# Editing a Minibinder Against a DksA C4-Type Domain-Containing Protein

The target was a DksA C4-type domain-containing protein from Actinomycetota.

Target sequence: MDDPFDHIRARFSRLYEPYISIGKGWYPLLLELDAELTTIDPDLRYAQIKEKWGELRVYTTSDIDVVRAAIHRAEAKSRITCESCGAAGSMCKRGSWYRTLCESCAAESNYVPHQAR

Starting binder sequence: SNVNAEELFEEYKKIIKEHMRELKEDPNIDPHPYIRAYVAIYERGEEYVAGNPELWRELKELLKEYKELILRH

In silico complex, binder last:
């Protein structure tokens, strides 16, 4: 794999496959979240890290409120960050598929703004 | 620990089946509680049920189905 997430994969629960399936535009969001979570709870284990309905989704085995809040902030940032390139973005749609993308990345992949004109 | 493996297996089977029903009924339910329950049940089963290989095999099959539903959410 050619992404910077070997250390994050090592933190997955052994009971979940360490799949990380997000676009490069969200790599800094995930790396920053992981650094924050490491400070809050160094024993934390990941269960899933994915894109769903155009948003970053991070699930862990922790139920600590501070962890949950940190994850929610990163997920909120993902709703305004182009998943492809990291520029400012918004919800876009292609058929039944949702992505958060900037205008140029949306055009390249035939996505249109979700709040369709 | 003096936990009865068969009693614990029956308890976990009941919990897993109820959780799977909830997951099937609401495709938008927050999966976090189920993610945590899956791990807890697996680890407790490994510790207290695995000494009975037949019960452990059956519990793992239930856990596999449960995890597959969680991952769809």
């Amino acid at each position: 794999m050619d992404d910077p997430f070997d250390h994050i994969r090592a933190r997955f629960s052994r009971l979940y496959e360490p799949y990380i399936s997000i676009g490069k535009g969200w790599y800094p969001l995930l790396l920053e979240l992981d650094a924050e979570l490491t400070t809050i709870d160094p024993d934390l284990r990941y269960a899933q890290i994915k894109e769903k309905w155009g948003e970053l989704r991070v699930y862990t085995t922790s139920d600590i409120d501070v962890v949950r809040a940190a994850i929610h902030r990163a997920e909120a940032k993902s709703r305004i960050t182009c998943e492809s390139c990291g520029a400012a973005g918004s919800m876009c749609k292609r058929g039944s598929w949702y992505r958060t993308l900037c205008e140029s990345c949306a055009a390249e992949s035939n996505y249109v703004p979700h709040q369709a004109r | 620990s003096n936990v009865n493996a068969e009693e614990l297996f029956e308890e976990y089977k009941k919990i897993i089946k109820e959780h799977m029903r909830e997951l099937k009924e609401d495709p938008n339910i927050d999966p976090h509680p189920y993610i945590r329950a899956y791990v807890a049940i697996y680890e407790r089963g490994e510790e207290y049920v695995a000494g009975n290989p037949e019960l452990w095999r059956e519990l793992k099959e239930l856990l596999k189905e449960y995890k597959e539903l969680i991952l769809r959410h």

All structures and binding outcomes described here are computational predictions, not measurements.

## Trial 1: E58K

E58K scored about level with the parent sequence and was not kept. It reversed a charge on binder helix 3, but neither glutamate nor lysine made lasting contact with the target.

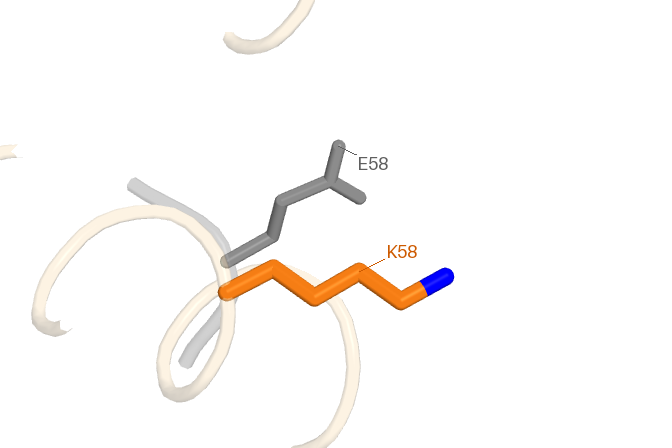
The E58K site, with no target residue near enough to draw; close-ups show old side chains in gray, new ones in orange and target residues in blue. The close-ups each come from a single predicted structure, whose polar contacts are dashed; the text follows the consensus of the predictions, so the two can differ.

## Trial 2: P31Y + R36Y + I70M + H73L

P31Y + R36Y + I70M + H73L was predicted to weaken binding greatly. In the parent sequence, Pro31 and Arg36 of helix 2 lay against target Tyr59 and Thr61/Asp63, respectively. Ile70 grazed target Tyr16 and Gln48, and the His73 backbone hydrogen-bonded to target Lys52. The variant could not be placed reliably, although the bulk of the new tyrosines was one possible cause.

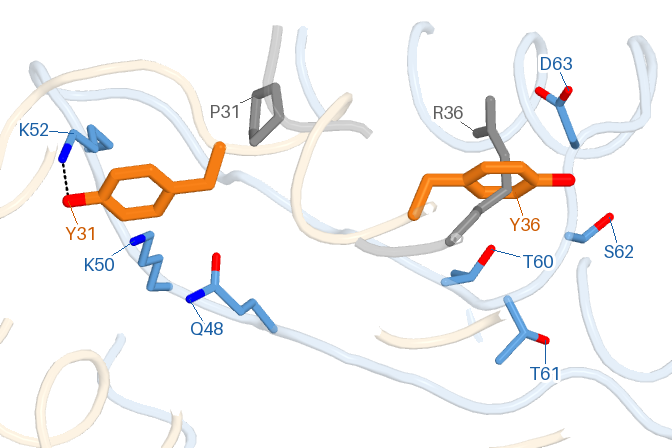
R36Y and P31Y, with target residues including Thr60, Thr61, Ser62 and Asp63.

## Trial 3: P31A + R36Q + K67M + L71F

P31A + R36Q + K67M + L71F scored far below the parent sequence. Besides altering helix 2, it replaced two helix 3 residues that touched target Tyr16. Binder Lys67 had also formed a salt bridge with target Glu17 and a hydrogen bond to the target Leu15 backbone, which a methionine side chain cannot reproduce. No dependable binding mode emerged, and no single edit could be blamed.

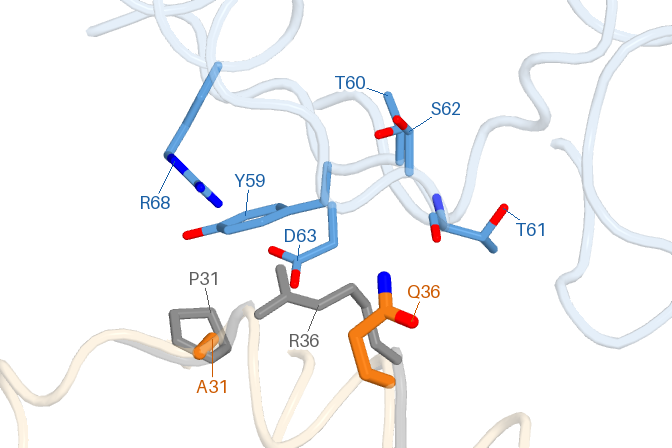
R36Q and P31A near target Tyr59, Thr61, Asp63 and Arg68.

## Trial 4: E7K + M20I + E47K + E58K

E7K + M20I + E47K + E58K was expected to enhance affinity and became the parent sequence. These positions, spread over all three binder helices, stayed clear of the target before and after, so contacts did not explain the gain. A more positive charge or altered helix packing may have helped, though E58K alone had made little difference.

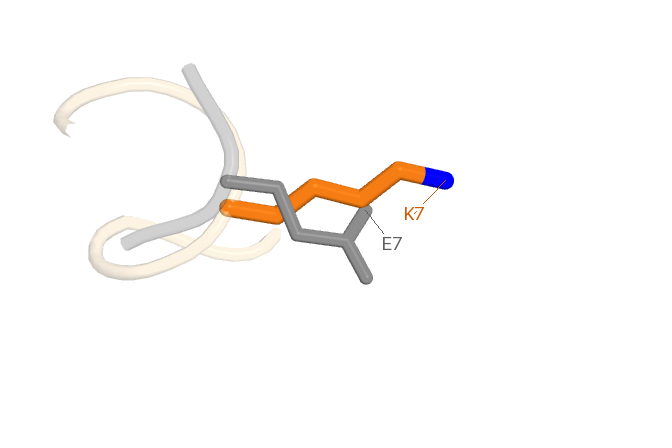
The E7K site, with no target residue within drawing range.

## Trial 5: R36F + Y38F + L71I + H73R

R36F + Y38F + L71I + H73R was computed to be unfavorable. Binder Phe38 preserved the contacts of Tyr38 with target Leu15 and Tyr16. However, Phe36 lost the arginine's contact with target Thr61 and its hydrogen bond to the Ser62 backbone, while Ile71 lost the leucine's packing against target Tyr16 and Gln48. These losses, with binder His32 leaving target Tyr59, may have outweighed new hydrogen bonds from binder Arg73 and His32.

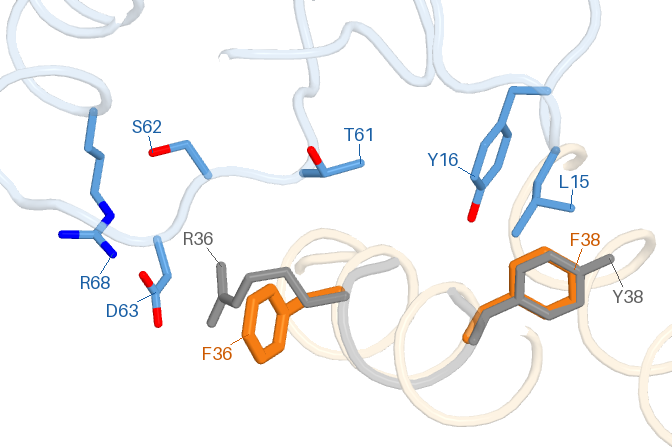
R36F and Y38F with target Leu15, Tyr16, Thr61 and Asp63.

## Trial 6: Y42V + E43L

Y42V + E43L, on helix 2, was expected to reduce affinity sharply. Binder Val42 still touched target Leu15, but binder Tyr38 no longer did, and position 43 only brushed target Arg14 in either form. Poorer coverage of the hydrophobic Leu15 was a plausible cause, despite new backbone hydrogen bonds near the binder's C-terminus.

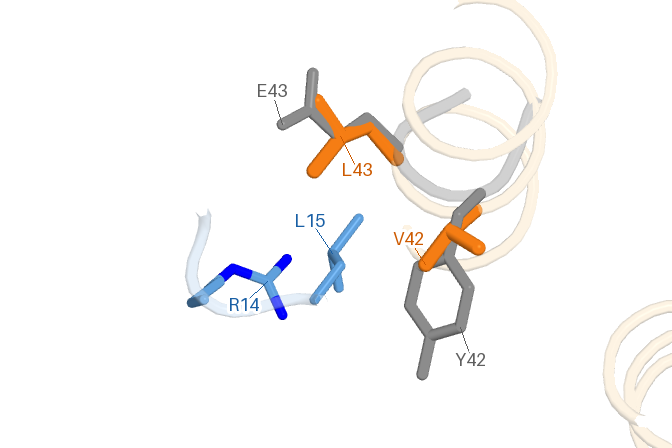
Y42V and E43L beside target Arg14 and Leu15.

## Trial 7: Y38L

Y38L scored below the parent sequence. Binder Tyr38 had spanned target Leu15 and Tyr16, whereas leucine reached only Tyr16. New contacts with target Tyr59 and Thr60 elsewhere did not compensate. Since phenylalanine had also spanned both residues, the reach of an aromatic ring seemed to matter here.

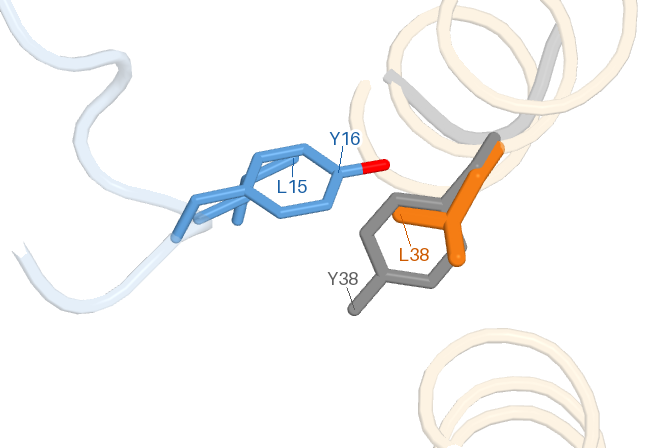
Y38L next to target Leu15 and Tyr16.

## Trial 8: K7E + K17E + E18K + I29P

K7E + K17E + E18K + I29P was computed to be strongly unfavorable. None of these binder positions engaged the target consistently, and the interface showed only added contacts, leaving the drop unexplained. The charge changes on helix 1, or a proline stiffening the following loop, might have disturbed the binder's own structure.

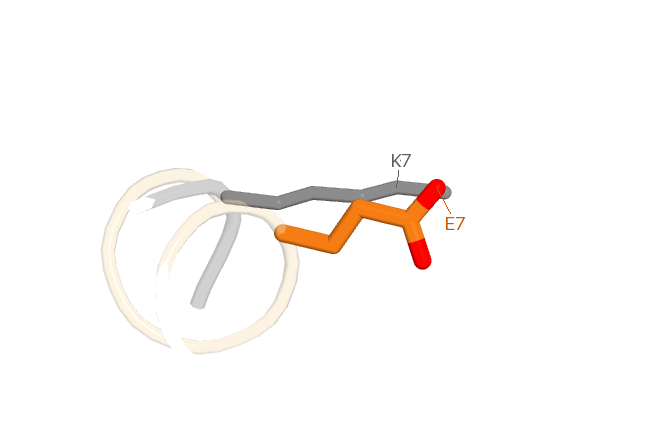
The K7E site, too far from the target for any of its residues to appear.

## Trial 9: V39Y + E46Q

V39Y + E46Q scored far below the parent sequence. On helix 2, Val39 had rested against target Leu15, and Glu46 had formed a salt bridge with target Arg14. The edits added bulk at the first site and removed the charge at the second. Either could have contributed, as the modelled complex was too uncertain to interpret.

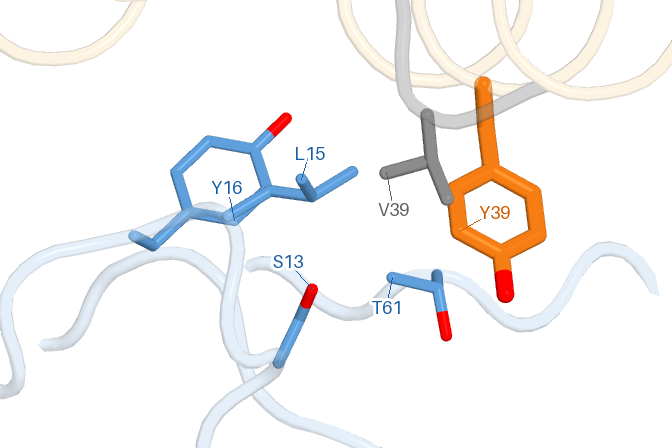
V39Y among target Ser13, Leu15, Tyr16 and Thr61.

## Trial 10: E46Q

E46Q alone was predicted to weaken binding. The salt bridge from binder Glu46 to target Arg14 gave way to a glancing contact. Glutamine resembles glutamate in size, so the lost charge was the likely cause. The larger drop in Trial 9 suggested that V39Y had carried a further cost.

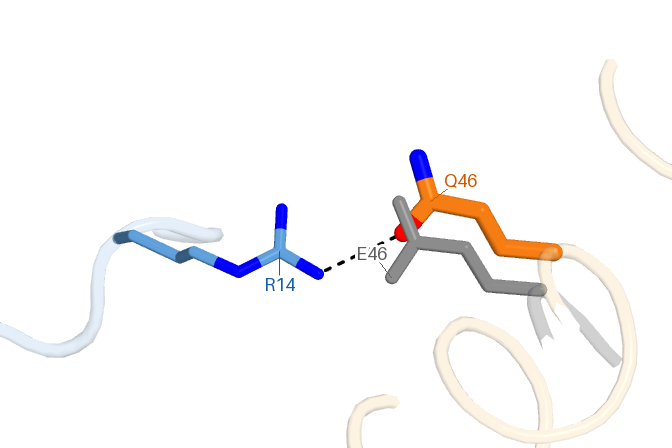
E46Q opposite target Arg14.

## Trial 11: V39A + I70L

V39A + I70L was expected to reduce affinity substantially. Binder Ala39 touched target Thr61 instead of Leu15, and binder Ile35 lost contact with target Tyr16. Leu70 gained a backbone hydrogen bond to target Gln48. Alanine may have been too small to maintain the hydrophobic packing, though its effect was not isolated.

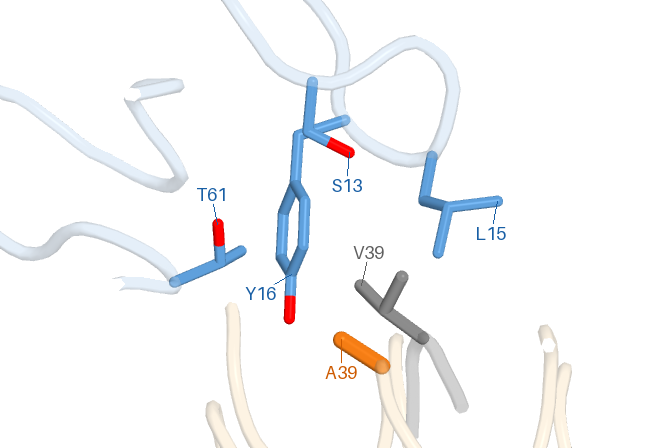
V39A with target Ser13, Leu15, Tyr16 and Thr61.

## Trial 12: Y38I + K67Q

Y38I + K67Q was computed to be highly unfavorable. Binder Tyr38 and Lys67 had both engaged target Leu15 and Tyr16, from different helices. The variant had no trustworthy placement, so its contacts were unknown, but a penalty for losing the aromatic ring would have been consistent with Y38L.

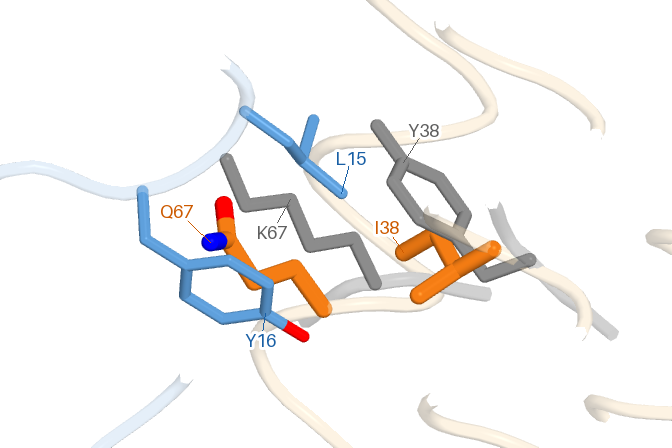
K67Q and Y38I around target Leu15 and Tyr16.

## Trial 13: R72M

R72M left predicted binding essentially unchanged and was not adopted. At the end of helix 3, binder Arg72 had hydrogen-bonded to target Lys52 through its backbone, and Met72 did the same. This probably explained why the arginine side chain was dispensable.

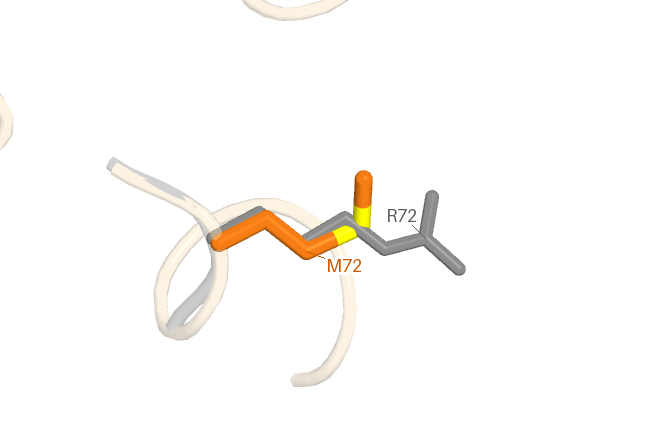
The R72M site, shown without target residues because none was close enough to draw.

## Trial 14: I35D + H73A

I35D + H73A was predicted to strengthen binding and became the new parent sequence. Binder Ile35 had lain against target Tyr16, Ala47 and Tyr59. Asp35 gave up Tyr59 but kept the others and hydrogen-bonded to target Tyr16 and Gln48. Burying a carboxylate is costly, and these polar partners may have repaid that cost.

Nearby, binder Arg36 gained a salt bridge with target Asp63 and a hydrogen bond to the Thr61 backbone, while binder His32 gained one to the target Ser62 backbone. Ala73 retained the backbone bond to target Lys52. The contacts pointed toward Asp35, but neither edit was tested alone.

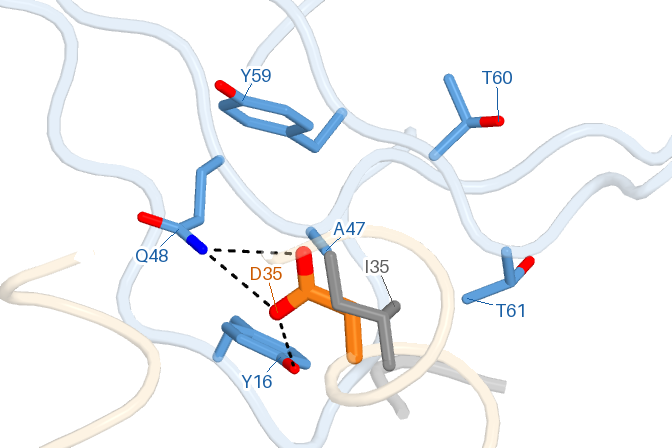
I35D with target Tyr16, Ala47, Gln48 and Tyr59.

## Trial 15: N28R + Y42F + I70L + L71F

N28R + Y42F + I70L + L71F scored far below the parent sequence. Binder loop residue Asn28 had touched target Trp53, Tyr42 had covered target Leu15, and Ile70 had skimmed target Gln48 and Lys50. Binder Leu71 had fitted against target Tyr16 and Gln48, where phenylalanine might have been too large. Without a credible model of the complex, the cause remained open.

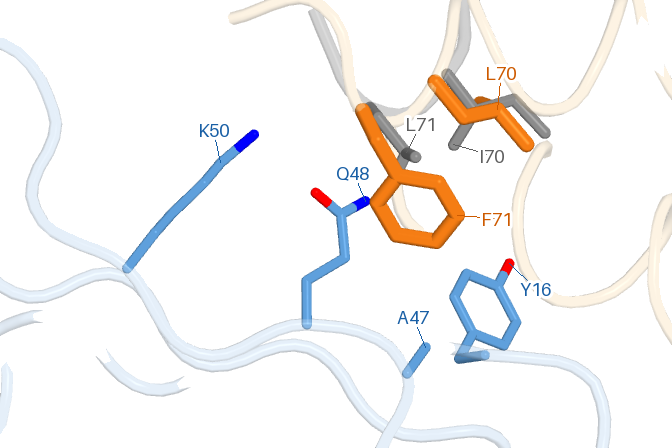
L71F and I70L overlaid on the parent sequence's pose, with target Tyr16, Ala47, Gln48 and Lys50.

## Trial 16: V39D + A73Y

V39D + A73Y was predicted to weaken binding severely, and the binder's position became uncertain. V39D put a charge where valine had met the nonpolar target Leu15, a plausible mismatch. A73Y added a large ring at a terminal residue that had bonded to target Lys52 through its backbone, and may also have contributed.

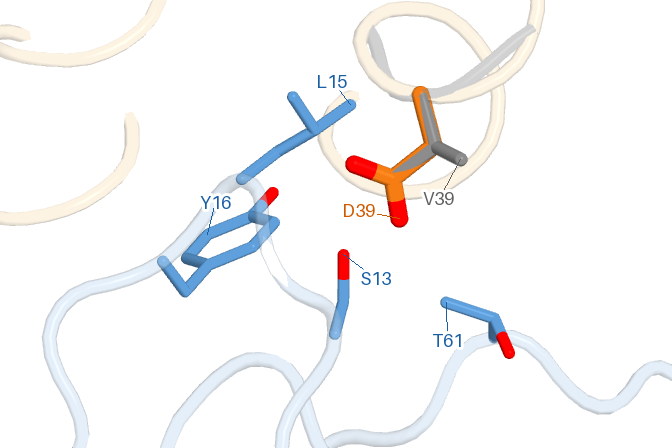
V39D superimposed on the parent sequence's pose, near target Ser13, Leu15, Tyr16 and Thr61.

## Trial 17: H32N + D35L + K67Q + R72E

H32N + D35L + K67Q + R72E was computed to be very unfavorable. Binder Gln67 and Glu72 kept their predecessors' contacts. Leu35 regained target Tyr59 but replaced the aspartate's hydrogen bonds to target Tyr16 and Gln48 with only a backbone bond to Tyr16. Binder Asn32 touched Tyr59 but lost the histidine's bonds to the target Thr60 and Ser62 backbone, and binder Arg36 lost its bond to Thr61. Weaker polar pairing or the charge changes could have been responsible.

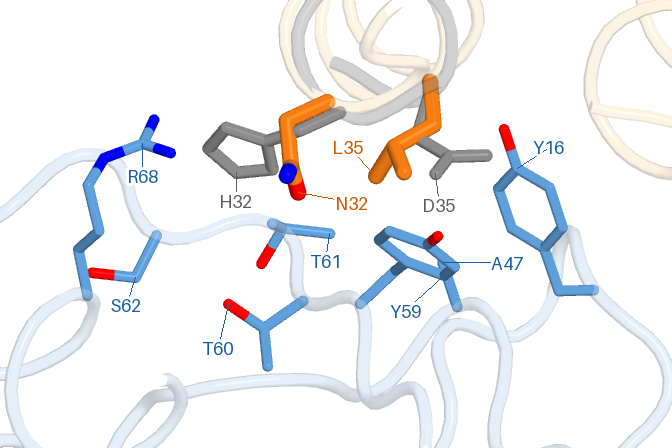
D35L and H32N with target Tyr16, Ala47, Tyr59, Thr60 and Ser62.

## Trial 18: H32G

H32G was expected to enhance affinity and was kept. Binder Gly32 only grazed target Tyr59, and the hydrogen bonds from binder positions 32 and 36 to the target Thr60–Ser62 backbone disappeared. Their loss was therefore unlikely to explain Trial 17 by itself. Binder Val39 gained contact with target Thr61, suggesting that removing the histidine side chain let helix 2 settle more snugly.

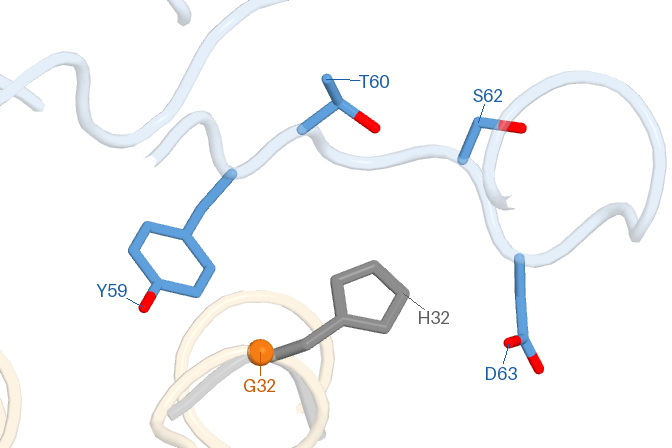
H32G near target Tyr59, Thr60, Ser62 and Asp63.

## The Final Design and What the Target Favored

The best design carried E7K + M20I + H32G + I35D + E47K + E58K + H73A. It scored far above the starting binder, with a confidently predicted interface.

Final binder sequence: SNVNAEKLFEEYKKIIKEHIRELKEDPNIDPGPYDRAYVAIYERGEKYVAGNPELWRKLKELLKEYKELILRA

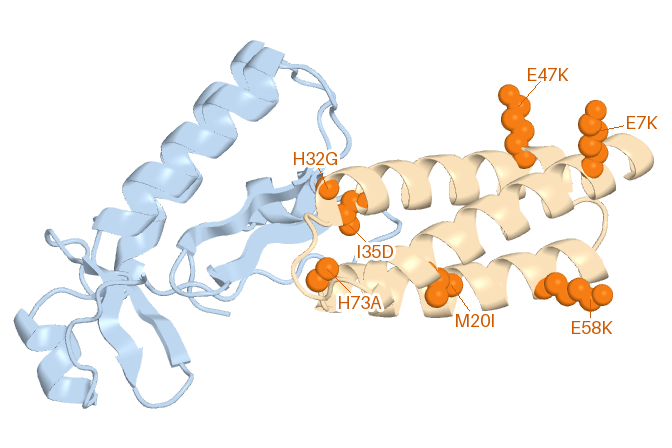
The final complex, with the target in pale blue, the binder in pale orange and side chains that differ from the start as orange spheres.

The predictions favored hydrophobic coverage of target Leu15 and Tyr16, supplied by binder Tyr38, Val39 and Tyr42 on helix 2 and by Lys67 and Leu71 on helix 3. Position 38 appeared to need an aromatic ring, and position 39 a compact nonpolar side chain. Support for keeping the other three came only from combined edits.

Around this patch, the predictions favored matched polar groups: binder Glu46 against target Arg14, and, less directly tested, Asp35 against target Tyr16 and Gln48 and Arg36 against target Asp63. Near target Tyr59, binder Pro31 supplied packing, while position 32 did best with no side chain. The binder's C-terminus held target Lys50 and Lys52 through backbone hydrogen bonds, with methionine tolerated at position 72 and alanine at 73.

The predictions argued against neutralizing binder Glu46, shrinking Tyr38, or making Val39 bulky, tiny or charged. They also cautioned against treating distant edits as harmless or added hydrogen bonds as a sure gain.